Mutating a minibinder against a GyrI-like small molecule binding domain-containing protein

Target sequence: MSAKITKVTKEHLPSLRFIGKRYTNADRIGGFGHKWGEWFENGWFTSLEKLGELKNIENGYIGFMRCDFSSIENTFEYWIGMFLPENTEAPDGFAFIDLPESDVAVCWISGKENDGIYDMHGDCISKFKEEGMGNFRSDYENRACFFERYNCPRFTEQDADGNIILDYGIYLAD

Starting binder sequence: MTIFSIIYKVLVGLLQEGEAKGGKMSDKELVKELKEVLEELKENEEFSEDAEELLEMIDEAGDDDSEVWFIIMRFYQKKHK

Modelled complex:
Amino acid sequence: MSAKITKVTKEHLPSLRFIGKRYTNADRIGGFGHKWGEWFENGWFTSLEKLGELKNIENGYIGFMRCDFSSIENTFEYWIGMFLPENTEAPDGFAFIDLPESDVAVCWISGKENDGIYDMHGDCISKFKEEGMGNFRSDYENRACFFERYNCPRFTEQDADGNIILDYGIYLAD
Amino acid sequence: MTIFSIIYKVLVGLLQEGEAKGGKMSDKELVKELKEVLEELKENEEFSEDAEELLEMIDEAGDDDSEVWFIIMRFYQKKHK
């Protein structure tokens, strides 16, 4: 019983706006799951889905993270939201991150809910380096940008073996 | 009121109660409490179909230490996408 990386690929994302809500370590109650519950309770994904859609990319609900790997505890940000078209106006109560056109490295993490699919960050990073995608983008505050993408249907539907798939991605340097 | 409002209030209440007592609420305990709430909701005509579906998804996850909020996310996505 263990999660496995079943696909490693490079995707290309256009310039886009990530719109969502920002959280920090002060918001943790064991993690950020309760913030996801707040999103479901308030219908905030429905609010974002009305604003637009990026065509020709893999999308989903996004757990977006950025931090300076040399100072993780003091710089870590956790965002819940969606990738939306460049210049989409964020409604009241939402914040945004403008992201450049970029390649991203993506792993598909396959397993059952209890196989550790949510704990594979280190394995994904190692796999990206093995595949020649280890040059990660840093922003103006020296932060890497990485995300979990809860794609429908591969995250929501079990395959023939009972497995679901979580997407894990990271922005690459030029 | 939606089933997600009920679930959110119960689970956040349990998390906050655990922190007030200086303890930690495990994922196993949250799943157990969620299942109890869902069993009660099966008796409510407004929520019974959703409660049964979510209970089935919890059983499919395979044990009590699954990440409960992500099971709820999968349920939400199925109902809304």
């Amino acid at each position: 019983m263990s999660a496995k990386i079943t696909k490693v690929t490079k995707e290309h994302l256009p310039s886009l706006r990530f719109i969502g809500k920002r959280y920090t370590n002060a918001d943790r109650i064991g993690g950020f799951g309760h913030k996801w519950g707040e999103w479901f309770e308030n219908g905030w994904f429905t609010s974002l889905e009305k604003l637009g859609e990026l065509k020709n990319i893999e999308n989903g609900y996004i757990g977006f993270m950025r931090c300076d790997f040399s100072s993780i505890e003091n710089t870590f940000e956790y965002w819940i939201g969606m990738f939306l078209p460049e210049n989409t106006e964020a409604p009241d109560g939402f914040a945004f991150i403008d992201l450049p056109e970029s390649d991203v490295a993506v792993c598909w993490i396959s397993g059952k809910e209890n196989d550790g699919i949510y704990d594979m960050h280190g394995d994904c990073i190692s796999k990206f380096k093995e595949e020649g995608m280890g040059n990660f983008r840093s922003d103006y505050e020296n932060r890497a940008c990485f995300f979990e993408r809860y794609n429908c249907p591969r995250f929501t539907e079990q395959d023939a073996d009972g497995n679901i798939i979580l997407d894990y991605g990271i922005y690459l340097a030029d | 009121m939606t089933i997600f409002s009920i679930i959110y209030k119960v689970l956040v209440g349990l998390l906050q109660e655990g922190e007030a007592k200086g303890g930690k609420m495990s994922d196993k305990e949250l799943v157990k409490e969620l299942k109890e709430v869902l069993e009660e909701l099966k008796e409510n005509e407004e929520f019974s179909e959703d409660a049964e579906e979510l209970l089935e998804m919890i059983d499919e996850a395979g044990d009590d230490d699954s990440e409960v909020w992500f099971i709820i996310m999968r349920f939400y996505q199925k109902k809304h996408k």

All the structures and binding outcomes described here are computed predictions, not measurements.

1. The first mutant is E67D, in helix 4 of the binder, where the glutamate lies against the target's Y118. In this model, E67D appears to leave the binder no better or worse at binding. The shorter aspartate loses Y118 and only grazes the target's E113, so the glutamate's contact was probably worth little. The starting design remains the running best.

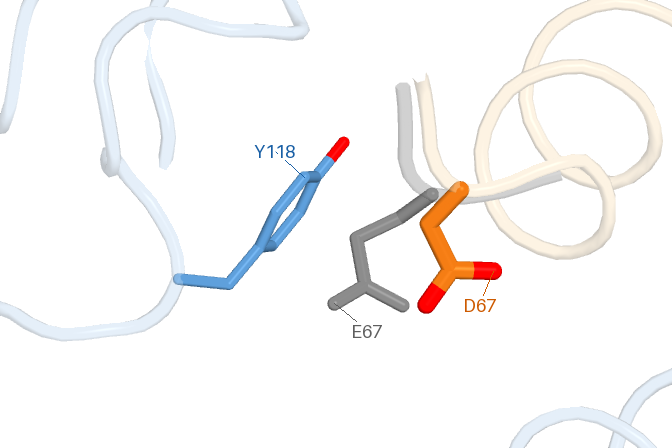
E67D beside target Y118, with the old side chain in gray, the new one in orange and the target's residues in blue. Here and below, any dashes link polar atoms that lie close in one sampled model; the description keeps to bonds found in a majority of the models.

2. Next come R74I, K78E and H80Y, all in helix 4. R74 forms a salt bridge with target E113, hydrogen-bonds to the backbone of F155 and lies against F155 and I164. K78 touches target T156, and H80 just brushes Y61. This is probably a much worse binder, and it is dropped. The model cannot place it reliably. Isoleucine cannot make the arginine's polar contacts, and E78 adds negative charge near an acidic loop, but the individual costs cannot be separated.

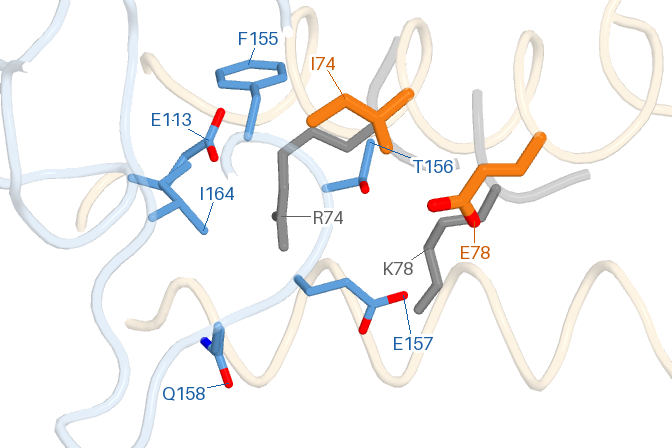
R74I and K78E laid onto the earlier design's pose, with target E113, F155, T156, E157, Q158 and I164.

3. This mutant combines L15I in helix 1 with W69F and Q77E in helix 4. On the target, L15 touches I29, W69 covers G33, H34 and G37, and Q77 meets Y61 and T156 while hydrogen-bonding to the Y150 backbone. With these mutations, binding is likely to be far poorer, so none is kept. No dependable complex emerges. A smaller ring at 69 or the loss of the amide's hydrogen-bond donor at 77 could each contribute.

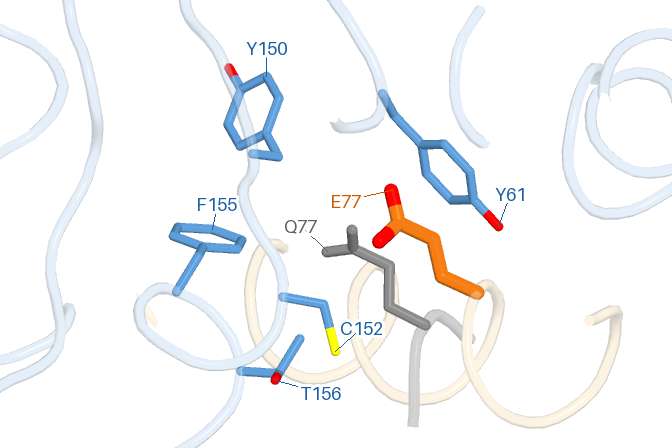
Q77E laid onto the earlier design's pose, with target Y61, Y150, C152, F155 and T156.

4. E67L returns to the glutamate beside target Y118. The modelled binder appears to bind better, and it becomes the running best. Leucine reaches target E113 and N114 as well as Y118. It plausibly offers the tyrosine a better nonpolar partner while removing a negative charge near E113, which aspartate did not do. Elsewhere, binder S5 and E60 gain hydrogen bonds to target E41 and Q158, and R74 trades its bond to the F155 backbone for contact with T156. Binder F4 and F70 lose target F40 and Y150, respectively.

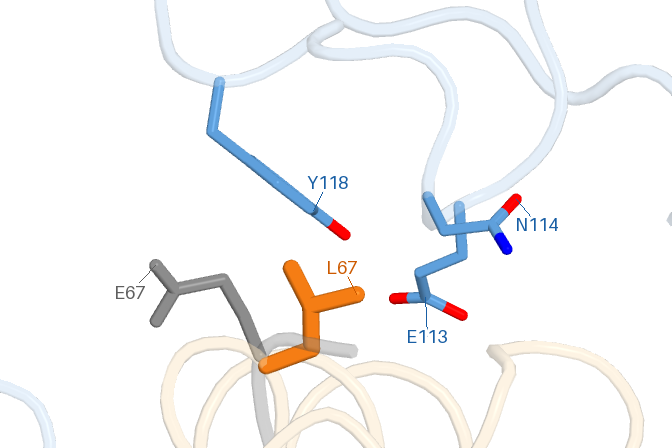
E67L with target E113, N114 and Y118.

5. Y8L and L15M in helix 1 are paired with Y76D in helix 4. Y8 lies along G37, E38 and E41 of a target helix, L15 meets the target's I29, and Y76 sits against its F40 and Y61. The prediction is a much worse binder, and the running best stands. Its position on the target is uncertain. Two aromatic rings go at once, and a carboxylate in place of Y76 seems a poor match for aromatic neighbours, though no mutation is isolated.

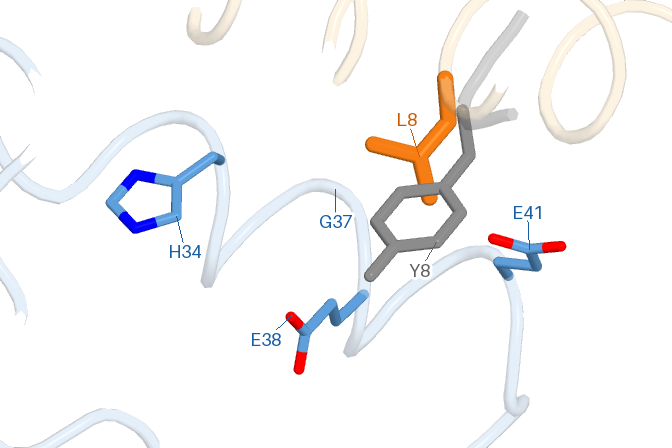
Y8L with target H34, G37, E38 and E41.

6. Here F70W and Q77N in helix 4 join K81R at the binder's C-terminus. F70 touches target Y118. Q77 touches Y61, Y150 and T156 and bonds to the Y150 backbone, while K81 pairs with E49 and rests against C152. If these mutations are made, binding is likely to improve, and all three enter the running best. W70 spans target Y118 and Y150, N77 keeps the backbone hydrogen bond with a shorter side chain, and R81 keeps the salt bridge while adding Y61. Binder F4 also regains target F40. Broader contact with the tyrosines may help, but this mutant alone cannot assign the credit.

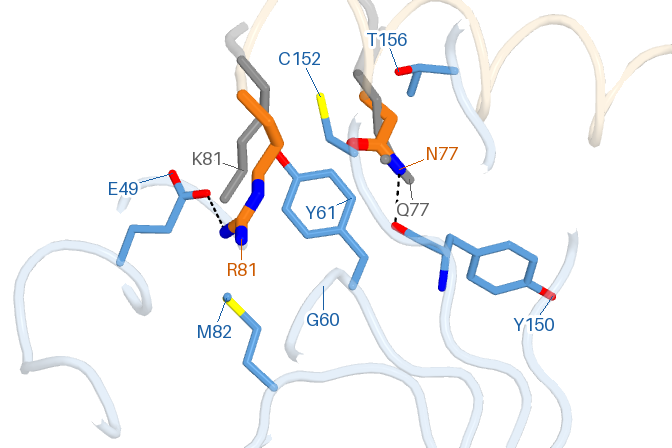
Q77N and K81R with target E49, G60, Y61, M82, Y150, C152 and T156.

7. L67P, W69F and R74K all fall in helix 4. L67 meets target E113, N114 and Y118, and W69 covers the patch around G33 and G37. R74 pairs with E113, lies against F155 and I164, and now bonds to the T156 backbone. In this model, the mutant appears far worse at binding, and it is discarded. There is no trustworthy structure to inspect. Proline can disturb a helix, phenylalanine covers less surface than tryptophan, and lysine lacks arginine's spread of hydrogen-bond donors. Any of these could matter.

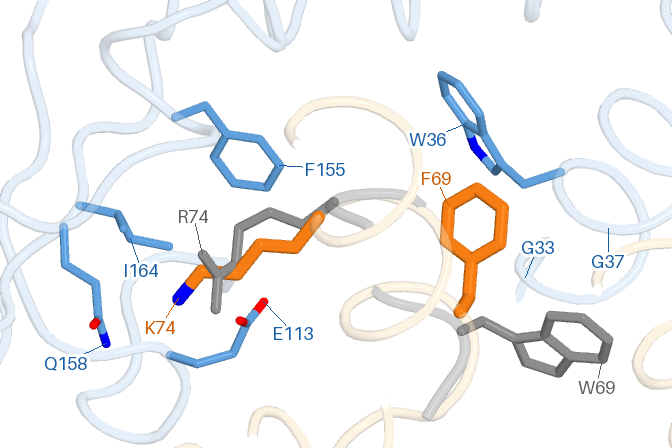
W69F and R74K laid onto the earlier design's pose, with target G33, W36, G37, E113, F155, Q158 and I164.

8. L15R changes only the helix 1 leucine that touches I29 in a target loop. The result is probably a much worse binder, and leucine stays. The model no longer settles on a binding mode. A long, charged side chain presumably suits this small hydrophobic contact badly, and it may also upset the binder's own packing.

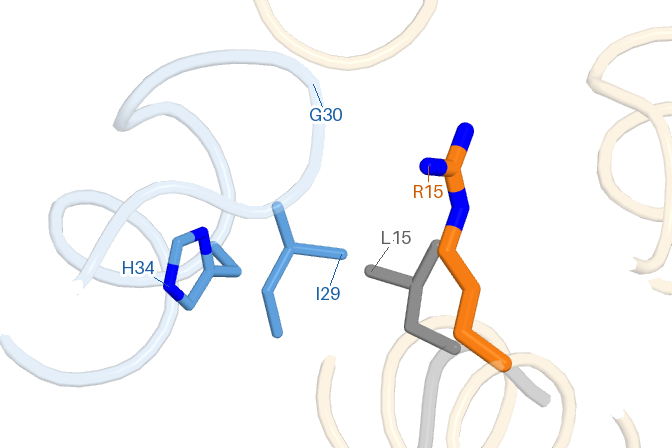
L15R with target I29, G30 and H34.

9. W70F restores the original phenylalanine in helix 4, where tryptophan spans target Y118 and Y150. Binding is likely to be comparable, and the running best keeps W70. Phenylalanine holds Y118 but loses Y150, apparently at little cost. This suggests that the predicted gain in mutant 6 owes more to Q77N, K81R or both.

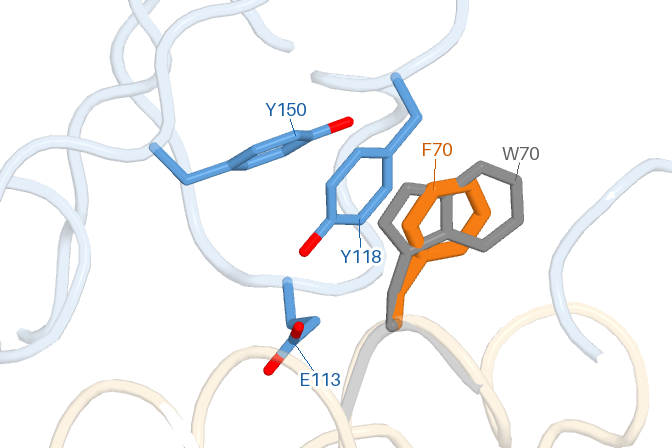
W70F with target E113, Y118 and Y150.

10. W69N replaces the helix 4 tryptophan lying over target G33, H34 and G37. In the model, it leaves the binder much worse at binding, and it is not kept. Asparagine still touches G33 and bonds to the I29 backbone, but H34 and G37 lose this partner. The interface shifts too: binder I72 and M73 lose target F40 and A61 loses E113, while Y76 and H80 pick up G37 and F40. Glycines leave a helix surface open for a broad, flat ring, and a new hydrogen bond seems a poor substitute for that coverage.

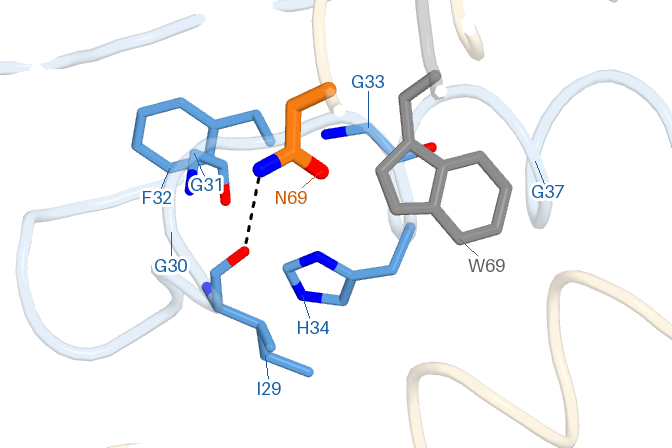
W69N with target I29, G30, G31, F32, G33, H34 and G37.

11. F4K alters the start of helix 1, where the phenylalanine rests against target F40. This is probably a far weaker binder, so F4 stays. The mutant cannot be positioned with any certainty. Binder I72, M73 and Y76 also gather around F40 in the starting complex, and a lysine likely brings charge into a cluster that favors nonpolar groups.

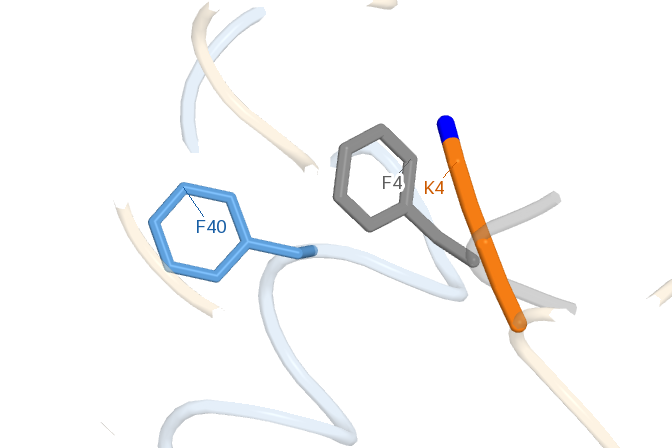
F4K beside target F40.

12. Y76E, in helix 4, swaps out the tyrosine that meets target F40 and Y61. If it is made, binding is likely to be far poorer, and the running best is unchanged. Again the predicted arrangement is unreliable. Glutamate presumably gives up the aromatic packing and leaves a charge against the target's rings, which would also fit the result for mutant 5, with aspartate here.

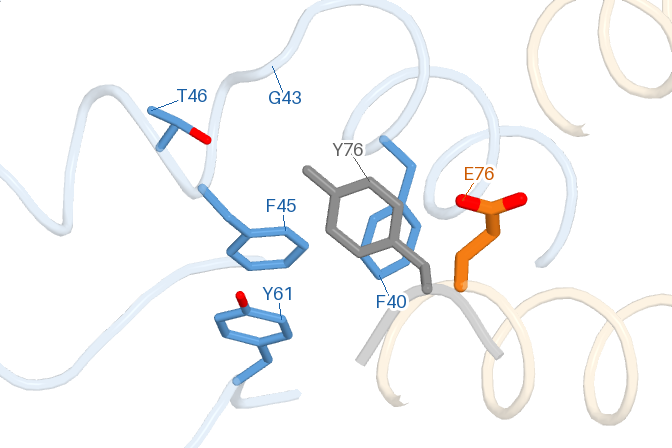
Y76E with target F40, G43, F45, T46 and Y61.

13. M73L sits in the middle of helix 4, where methionine nestles among target W36, F40, Y150 and F155. In this model, M73L appears to improve binding, and it joins the running best. Leucine touches the same aromatic residues, so the contacts alone do not explain the gain. It may fill the pocket with less flexibility to lose on binding.

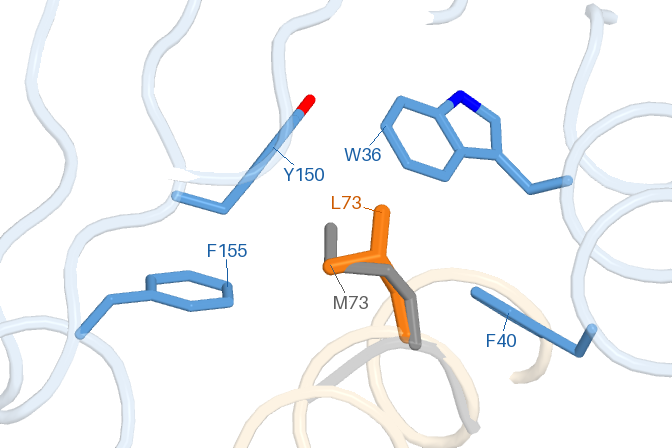
M73L with target W36, F40, Y150 and F155.

14. This mutant carries V12L in helix 1, W70F in helix 4 and R81K at the C-terminus. V12 has no consistent target contact, W70 meets target Y118 and Y150, and R81 pairs with E49 beside Y61 and C152. Together they are probably a neutral change, and none is adopted. L12 reaches target H34, F70 loses Y150, and K81 keeps C152 but leaves Y61 and switches its salt bridge to E157. Either basic residue seems able to find an acidic partner, although small gains and losses may cancel.

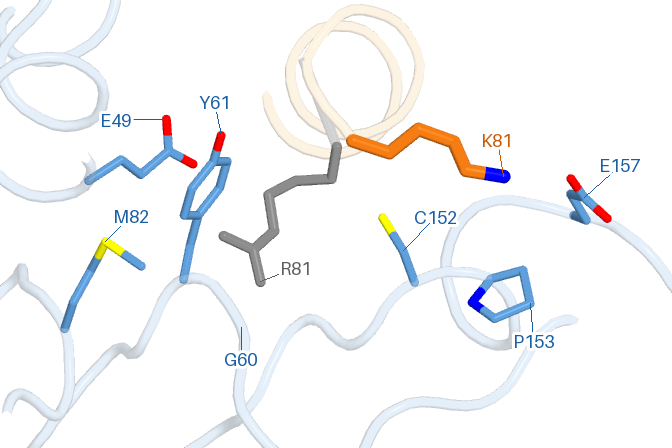
R81K with target E49, G60, Y61, M82, C152, P153 and E157.

15. N77G removes the helix 4 side chain that touches target Y61 and T156 and bonds to the Y150 backbone. Binding is expected to be much poorer, so N77 is retained. Glycine makes only a glancing contact with T156. The loss of the hydrogen bond, which both glutamine and asparagine supply, is a likely cause, and glycine may also loosen the helix.

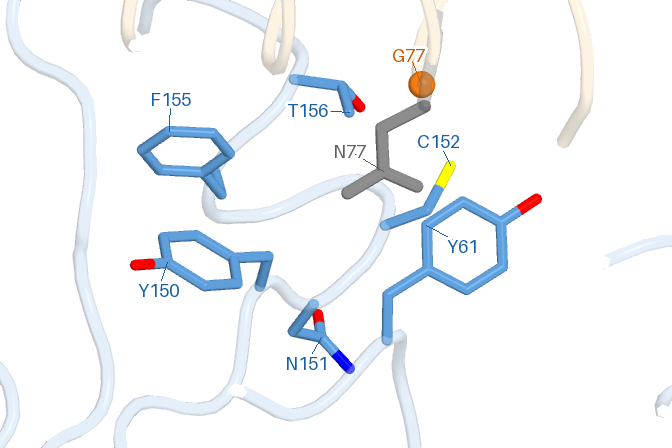
N77G with target Y61, Y150, N151, C152, F155 and T156.

16. Y8K in helix 1 is combined with L67Q and R74Y in helix 4. Y8 lies along target G37, E38 and E41, L67 meets E113, N114 and Y118, and R74 links E113 to the loop around T156. The modelled mutant appears much worse at binding and is set aside. It yields no convincing complex. An aromatic contact, a nonpolar contact and a salt bridge are all altered together, so the blame cannot be divided.

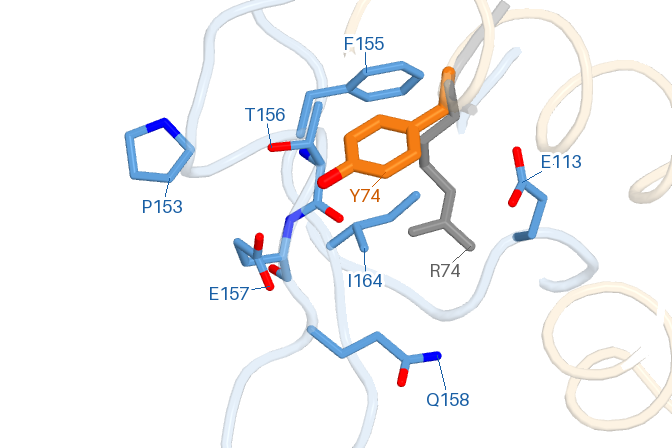
R74Y laid onto the earlier design's pose, with target E113, P153, F155, T156, E157, Q158 and I164.

17. W70F is tried again, now with L73 in place, at the tryptophan touching target Y118 and Y150. It is probably a neutral change, and W70 stays. As before, phenylalanine keeps only Y118, suggesting that either ring serves here.

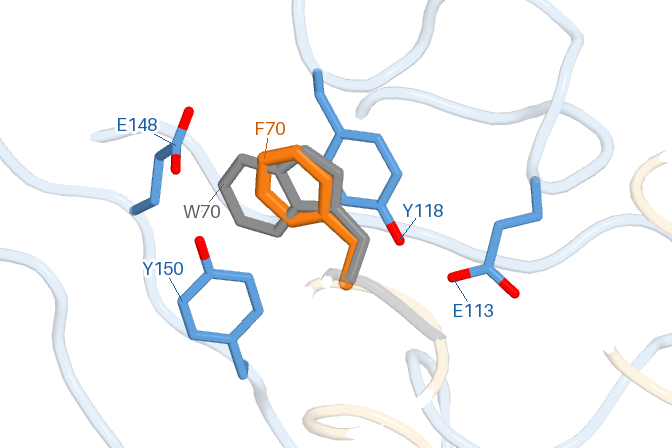
W70F with target E113, Y118, E148 and Y150.

18. Y8F in helix 1 accompanies W70F and R81K. On the target, Y8 touches G37, E38 and E41, W70 touches Y118 and Y150, and R81 touches E49, Y61 and C152. With these mutations, binding is likely to be far poorer, and they are not kept. F8 exchanges E38 for F40, F70 loses Y150, and K81 retains only C152, with no salt bridge. Binder F4, L15 and L73 also lose target F40, I29 and F155, respectively. The missing Y8 hydroxyl is a reasonable suspect, since the other two mutations were tolerated in mutant 14, but V12L may have compensated there.

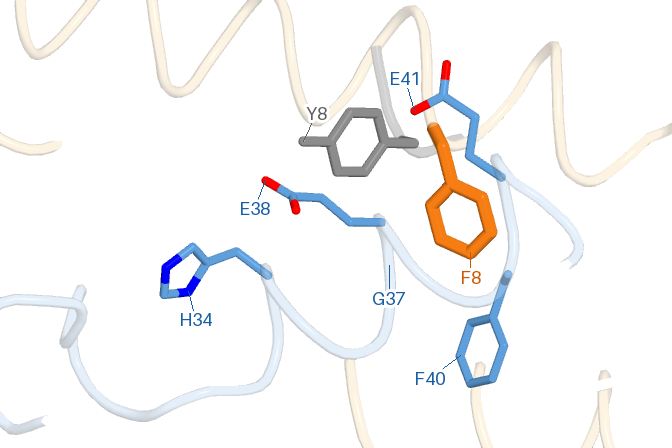
Y8F with target H34, G37, E38, F40 and E41.

The best design overall is mutant 13, which carries E67L, F70W, M73L, Q77N and K81R. It is predicted to bind far better than the starting design, and its interface is modelled with confidence.

Final binder sequence: MTIFSIIYKVLVGLLQEGEAKGGKMSDKELVKELKEVLEELKENEEFSEDAEELLEMIDEAGDDDSLVWWIILRFYNKKHR

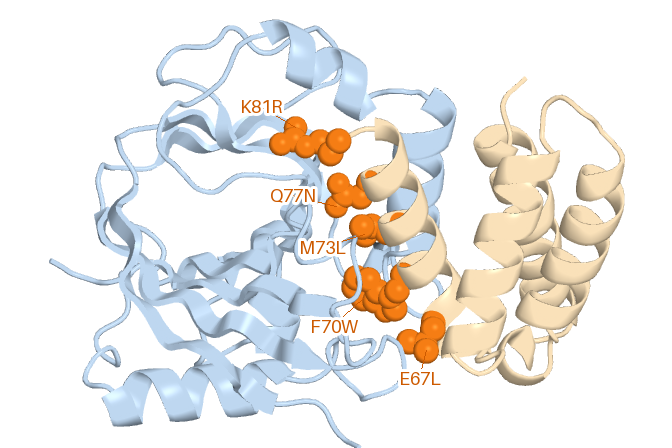
The whole final complex, with the target in pale blue, the binder in pale orange and the side chains that differ from the start as orange spheres.

The predictions favor a binder whose helix 4 presents a largely nonpolar face to this target. That means leucine at 73 among the target's W36, F40, Y150 and F155, leucine rather than an acid at 67 beside its Y118, and tryptophan at 69 over its G33 and G37. Position 76 suits a tyrosine against target F40 and Y61, while 70 takes either phenylalanine or tryptophan. Helix 1 supports this face with F4 against target F40 and L15 against I29. Tyrosine is the safest choice at 8, although it was only ever changed alongside other residues.

The favored polar contacts are an amide at 77 bonding to the target's Y150 backbone, a basic residue at 81 near its E49 or E157, and arginine at 74 pairing with its E113, the last again judged only from combined mutants. The predictions argue against putting charge at 4, 15 or 76, shrinking W69 to a small polar residue, or stripping the side chain from 77.